A glutamate on one helix of the bacterial coenzyme F420-reducing hydrogenase protein FrhD marks the site studied here. The starting nanobody meets it with side chains from both CDR1 and CDR2.

Target sequence: MANGFSGYESKTVVVLGIGNVLFGDDGFGPEVIEFLQEKYTVPENVVLINAGCSARSILFDILLSEKKPEKIIIIDAFDIGLKPGKIFEINIDEIPENKIDDFSMHQIPTSNLLKELRDASKIEIKIISCQPENIPETVSMGLSGKISNAIPAVCRLVMKEIKKQPVK

Starting nanobody: QVQLQESGGGLVQAGGSLRLSCAVSGIIVGLYSIYWYRQAPGKQRELVAIILSNGDAGYADSAKGRFTISRDNTKNTVYLQMDNLKPEDTAVYYCNARRGTTSYWGQGTQVTVSS

Predicted structure:
């Protein structure tokens, strides 16, 4: 038994905030998690995880674990050429495989891993994203105003998704 | 007909190494995710390593740093390199090919690690 403690092994819904807070709007996912933790009360079956740059490791741990969640909600900033601050959901099935491989802007692409979790482990995958304005190449902390202003709306979408009945 | 044949098991002293092979016929191995499981007598089958169709790989905590999964598409074969073996690694090792809901299993190969 690793660590003897895991915040997500007994949870049916795992919410992951993905991104690097050191690089502008790439910190969006983690900032949404912090906002959710600070302003909301989530059901006991839900865990909110500031995954940061460790999303691949966490997702593989879930894939390799015996007890799996029923749903994983991903929060990330992803540049698809929309107006900065625009909130959108990504359907893995509707995105060409090459675009899915570019989906993660963090260290290691996770798109094939998300497909494996959905297809082999029957886990529902929801991806809620925000179009970034600025992701600098050097360390520059802090979300742009348009991205920061999107946080409350994304939190409301996440809470709505948390409350949906799992697919039987 | 799809066949997965594990080989490369055997008896090895603690600290030693083995390389397991999963030779696959009837499917193109690179289109599948390959899972390595092991089962010791009286224990539940446990997952030790995965290689996805794109080559990305992950490991259980018990295997991290000691085991390496790899694939040779020209030989339609997946390997599990096991280094620094311990007596608790003693088990029958199985490969499992998955694509969506489709799953094929090998017959297993015995690994025995003596102290």
């Amino acid at each position: 038994m690793a660590n003897g403690f895991s915040g997500y092994e007994s949870k049916t819904v795992v919410v992951l905030g993905i991104g690097n807070v050191l690089f502008g709007d790439d910190g969006f996912g983690p900032e949404v998690i912090e906002f959710l933790q600070e302003k909301y009360t989530v059901p006991e079956n839900v865990v909110l995880i500031n995954a940061g740059c460790s999303a691949r490791s966490i997702l593989f741990d879930i894939l390799l674990s015996e007890k799996k969640p029923e749903k994983i909600i991903i929060i990330d900033a992803f540049d698809i050429g929309l107006k900065p601050g625009k909130i959108f959901e990504i359907n893995i099935d509707e995105i060409p495989e090459n675009k899915i491989d570019d989906f993660s802007m963090h260290q290691i692409p996770t798109s094939n891993l998300l497909k494996e979790l959905r297809d082999a482990s029957k886990i529902e995958i929801k991806i809620i994203s925000c179009q970034p304005e600025n992701i600098p190449e050097t360390v520059s902390m802090g979300l742009s105003g348009k991205i920061s202003n999107a946080i409350p709306a994304v939190c409301r979408l996440v809470m709505k998704e948390i409350k949906k009945q799992p697919v039987k | 007909q799809v066949q997965l044949q594990e080989s490369g098991g055997g008896l090895v002293q603690a600290g030693g190494s083995l390389r397991l092979s999963c030779a696959v016929s009837g499917i193109i191995v690179g289109l599948y995710s390959i899972y390595w499981y092991r089962q010791a007598p009286g224990k539940q089958r446990e997952l030790v390593a995965i290689i996805l169709s794109n080559g990305d790989a992950g490991y259980a905590d018990s295997a991290k740093g000691r085991f390496t999964i790899s694939r040779d598409n020209t030989k339609n074969t997946v390997y599990l390199q096991m280094d620094n073996l311990k007596p608790e690694d003693t088990a029958v090792y199985y490969c499992n090919a998955r694509r969506g809901t489709t799953s094929y299993w090998g017959q297993g190969t015995q690994v025995t690690v003596s102290s």

Every structure and verdict below reflects how a predictive model sees the interface, and none comes from an experiment. Residues are numbered sequentially along each chain, not by an antibody scheme.

Initially, binder S33 and Y35 hydrogen-bond to that glutamate, target E116. Binder L47, I50 and L52 cover a hydrophobic patch formed by target F60, L63, L64 and L113, and binder D56 makes a salt bridge with target R56. Each variant is built on and compared with the best design so far, called the template.

Q: What does S33R/L52F/G100L, with a substitution in each binder CDR, do?

A: The predicted effect is negative, and the binder cannot be placed reliably. S33 normally bonds to target E116, while L52 sits against target F60, N112, L113 and E116. Larger side chains may crowd this area, although the substitutions cannot be judged separately.

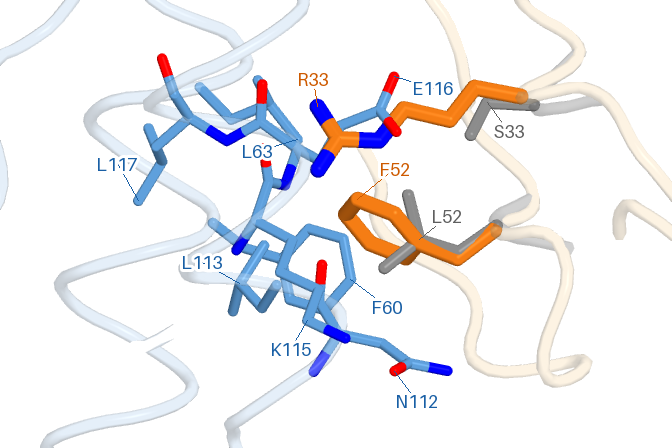
Binder L52F and S33R on the template's pose, with old side chains gray, new ones orange, and target residues including F60, L113 and E116 blue. The close-ups each come from a single predicted structure, whose polar contacts are dashed; the description keeps to bonds found in a majority of the models.

Q: How does I34M/T101R/S103A, in CDR1 and CDR3, compare with the template?

A: It is a poorer predicted binder, with an uncertain pose. In the template, T101 only grazes target K122, and I34 and S103 have no consistent partner, so the contacts do not explain the loss.

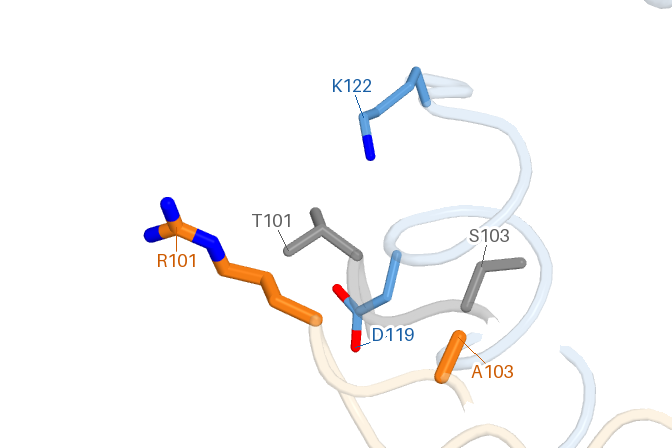
Binder T101R and S103A, shown with target D119 and K122.

Q: What follows from S33H/G100K, in CDR1 and CDR3?

A: The pair is predicted to destabilize the complex, and no dependable pose emerges. G100 lies by target D119, which lysine could in principle attract. Any such gain may be outweighed by losing glycine's flexibility or serine's hydrogen bond to target E116.

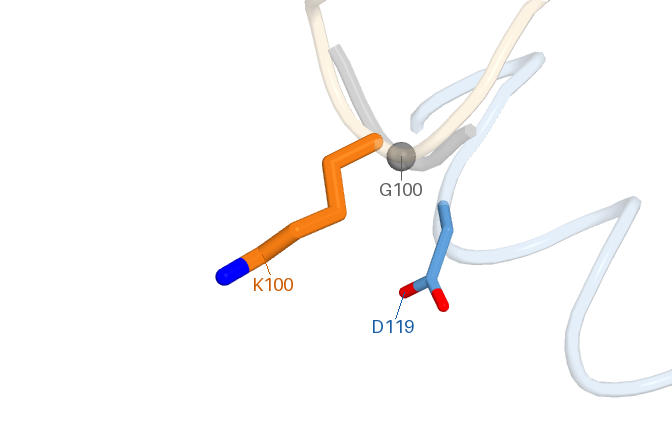
Binder G100K on the template's pose, with target D119.

Q: What does the CDR3 substitution T101R do alone?

A: It is predicted to be deleterious. Threonine's light touch on target K122 gives way to an unresolved interface. Repulsion between arginine and that lysine is conceivable in this template, but remains a guess.

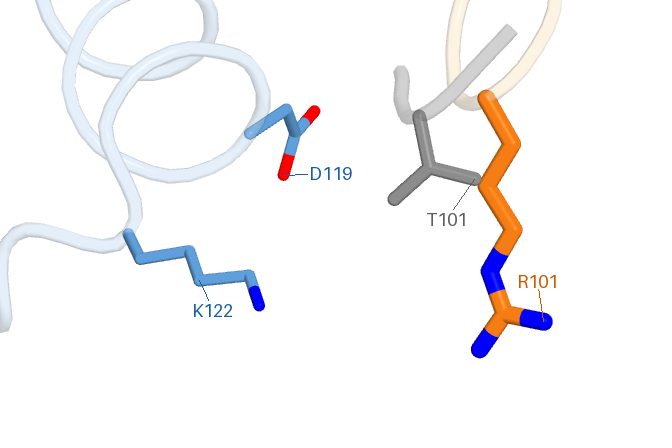
Binder T101R, with target D119 and K122.

Q: How does A57K/G58A/T101S, in CDR2 and CDR3, fare?

A: Its predicted effect is negative, with no trustworthy placement. In the template, A57 makes a backbone hydrogen bond to target R56, and G58 brushes target F60 and L64. Added bulk may disturb this close approach, though T101S could also contribute.

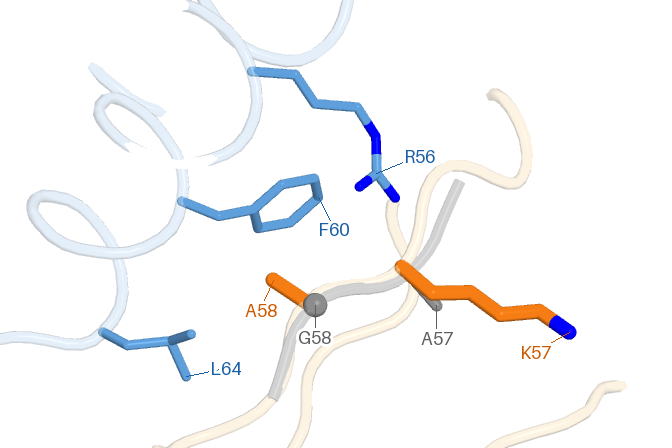
Binder G58A and A57K on the template's pose, with target R56, F60 and L64.

Q: What happens with L31D/N54D/T101R, which adds a charge to each CDR?

A: It is predicted to be beneficial and becomes the template. Binder N54 rests against target N112, and D54 keeps that contact while adding a hydrogen bond, as suits a carboxylate facing an amide. Neither D31 nor R101 has a steady partner. The new bond is a plausible but unisolated cause. T101R, unfavorable alone, is either outweighed or behaves differently here.

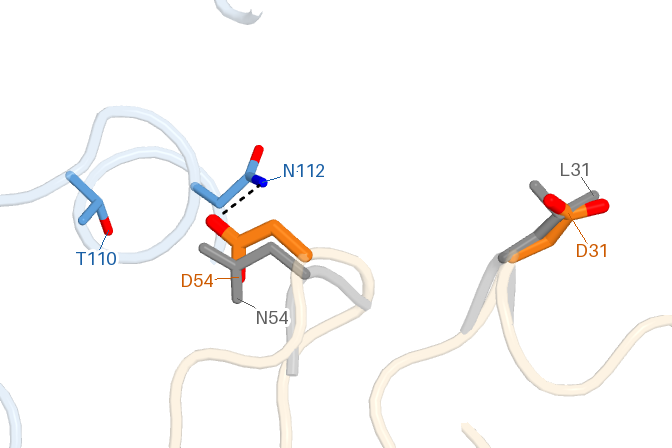
Binder N54D and L31D, shown with target T110 and N112.

Q: What is the effect of S53E/D56L/R98N, in CDR2 and CDR3?

A: It is predicted to destabilize the complex greatly, leaving the pose in doubt. Leucine cannot reproduce the salt bridge from binder D56 to target R56. That loss is a likely contributor, since S53 and R98 only skim target N112 and A120, respectively.

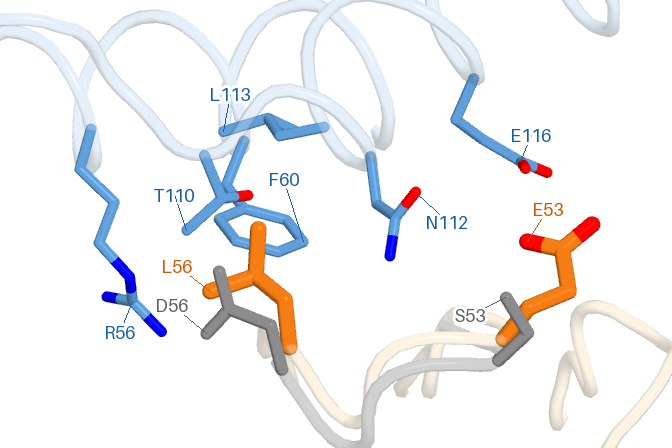
Binder D56L and S53E on the template's pose, with target residues including R56, F60 and N112.

Q: Where does D54N/A57K/T102D, in the same loops, leave the design?

A: It is a much poorer predicted binder, with no settled pose. D54N removes the aspartate that bonds to target N112, and A57K brings positive charge near target R56. Either could hurt, as could replacing T102, although it has no regular target contact.

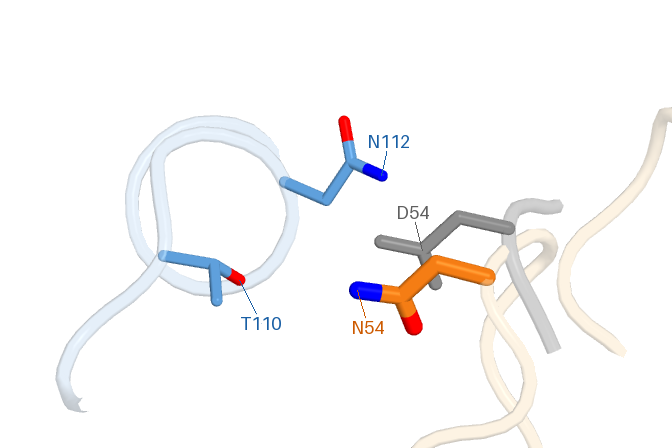
Binder D54N, with target T110 and N112.

Q: What does V29S, in CDR1, do by itself?

A: The predicted effect is positive, and S29 is carried forward. Neither valine nor serine consistently touches the target. Elsewhere, an unfavorable approach between binder D61 and target D61 disappears, suggesting an indirect effect on loop shape or binder orientation.

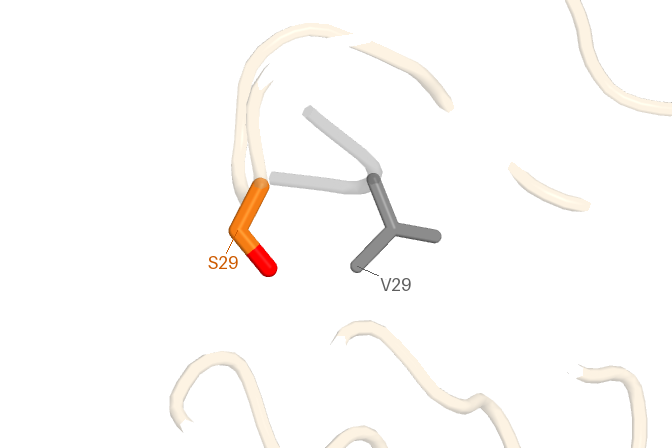
Binder V29S, with the old binder laid onto the new pose and no target residue close enough to draw.

Q: How does the template respond to G58I, in CDR2?

A: This substitution is predicted to be strongly deleterious, and the binder loses its defined position. Glycine lies just against target F60 and L64. Isoleucine matches their hydrophobic chemistry, so the likelier problem is too little room or a backbone shape that needs glycine.

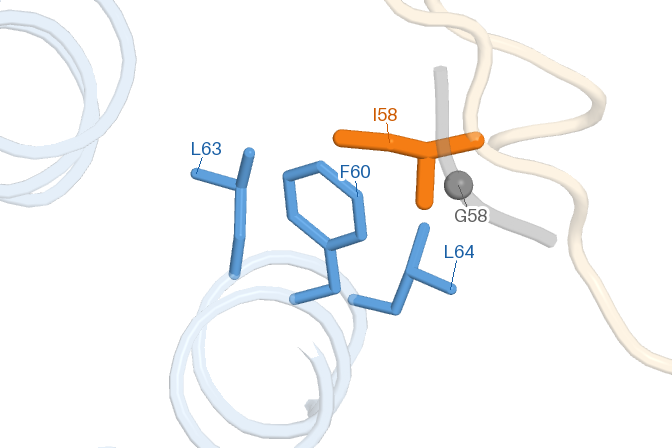
Binder G58I, with target F60, L63 and L64.

Q: What comes of Y35H/D56L, in CDR1 and CDR2?

A: The predicted effect is strongly negative, and the new contacts are unclear. Template Y35 both presses against and hydrogen-bonds to target E116, which the shorter histidine may not reach. D56L also removes the charge that pairs with target R56, so either substitution could be responsible.

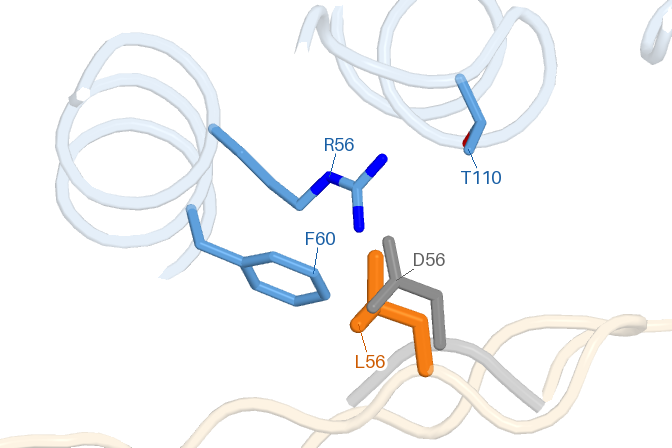
Binder D56L, with target R56, F60 and T110.

Q: How does L52V/G58L/R98K, in CDR2 and CDR3, compare?

A: It is a far poorer predicted binder and cannot be positioned with confidence. Valine shortens a side chain that touches target F60 and L113, and lysine may lose the hydrogen bond R98 now makes to the backbone of target A120. Given the G58I result, bulk at binder position 58 might be enough alone.

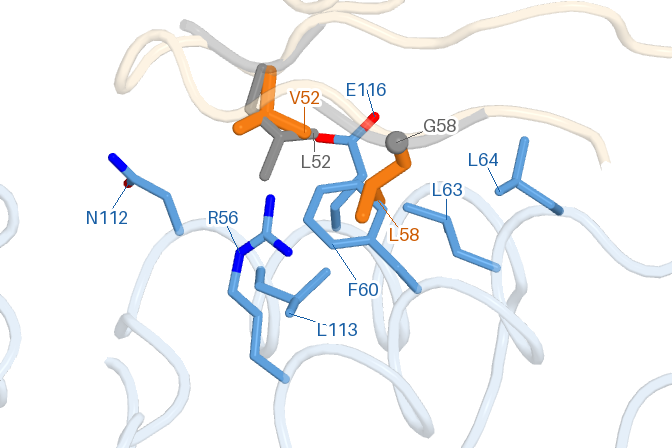
Binder L52V and G58L on the template's pose, with target residues including F60, L64 and L113.

Q: What does I28P/S103A, in CDR1 and CDR3, do?

A: It is predicted to stabilize the complex, and both substitutions join the template. Neither position steadily contacts the target before or after, and binder L52 loses its contact with target N112. Proline may restrain CDR1, but the contacts offer no explanation.

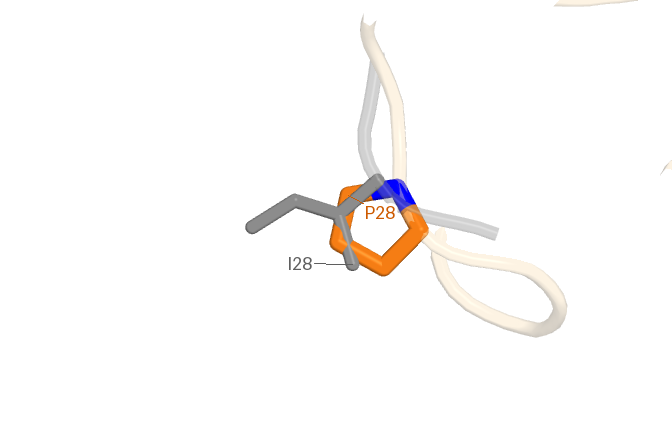
Binder I28P, with no target residue near enough to show.

Q: What is the result of D54S/Y59H/R101K, in CDR2 and CDR3?

A: It is predicted to be deleterious. S54 keeps the hydrogen bond to target N112, H59 grazes target L64 as tyrosine does, and K101 lies against target D119, as R101 now does in the template. Binder L52 even regains contact with target N112, and S53 bonds to it. These contacts do not account for the decline, though aspartate's lost charge might matter.

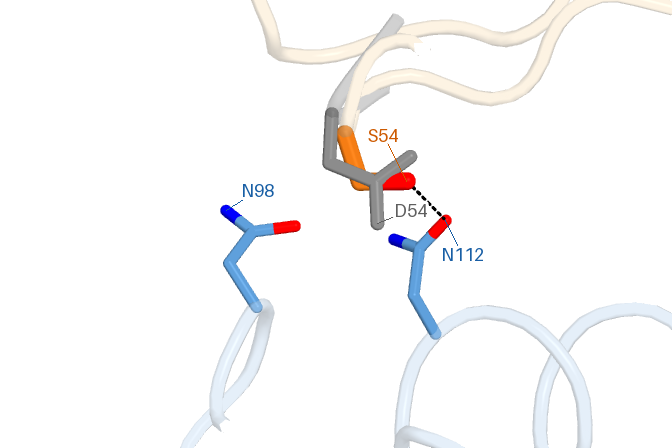
Binder D54S, with target N98 and N112.

Q: How does P28I/S29V/T102D, which restores two original CDR1 residues and alters CDR3, fare?

A: It is predicted to destabilize the complex severely. None of these positions holds a steady target contact, yet binder R101 leaves target D119. Binder D61 again approaches target D61, while binder K64 regains a salt bridge to that target residue. The returning like-charge pair mirrors the V29S result and suggests an indirect CDR1 effect, although T102D may share the blame.

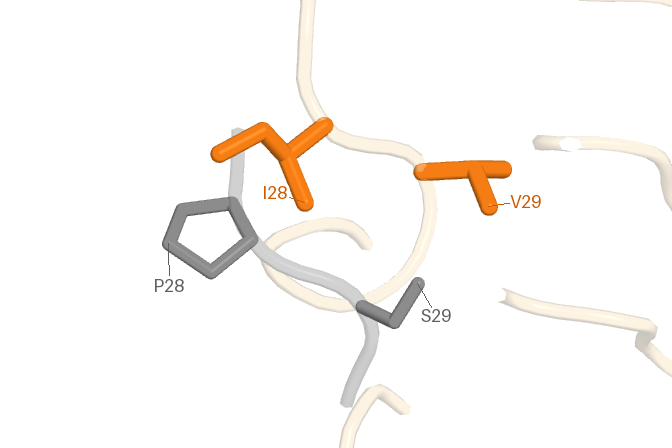
Binder P28I and S29V, with no target residue within drawing range.

Q: What does I50R/S53N/D56E, all in CDR2, do?

A: The predicted effect is strongly negative, with no reliable pose. Template I50 nestles against target F60, L63 and L64, where a charged arginine would probably be costly to bury. D56E keeps its charge but lengthens the reach toward target R56, and S53N enlarges a residue beside target N112. Their separate effects are unknown.

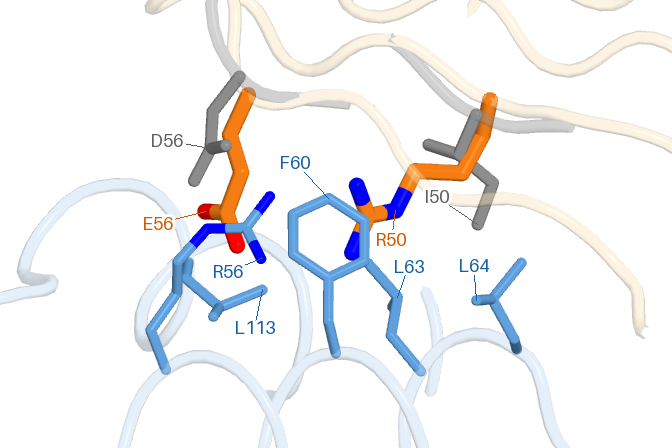
Binder I50R and D56E on the template's pose, with target residues including R56, F60, L63 and L64.

The best design overall carries I28P/V29S/L31D/N54D/T101R/S103A. It is a far better predicted binder than the starting nanobody, and its interface is modelled with confidence.

Final sequence: QVQLQESGGGLVQAGGSLRLSCAVSGIPSGDYSIYWYRQAPGKQRELVAIILSDGDAGYADSAKGRFTISRDNTKNTVYLQMDNLKPEDTAVYYCNARRGRTAYWGQGTQVTVSS

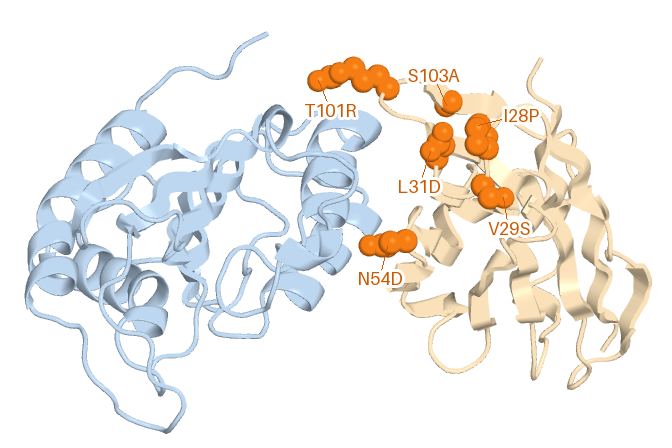
The whole final complex, with the target pale blue, the binder pale orange, and side chains that differ from the start as orange spheres.

The predictions favor a binder that covers target F60, L63, L64 and L113 with aliphatic side chains at positions 47, 50 and 52, and keeps glycine at 58. Around this patch, they favor the hydroxyls of binder S33 and Y35 facing target E116, aspartate at 54 facing target N112, and D56 with the backbone bond of A57 holding target R56. Binder R101 rests on target D119, although it is unfavorable as a lone substitution in the starting design. Away from the interface, serine at binder position 29 is favored, as is P28 together with A103.

The clearest thing to avoid is bulk at binder position 58. Charge at 50, lysine at 57, aspartate at 102, and replacements for S33, Y35, L52 or D56 also appear only in poorer predicted binders, though always alongside other substitutions.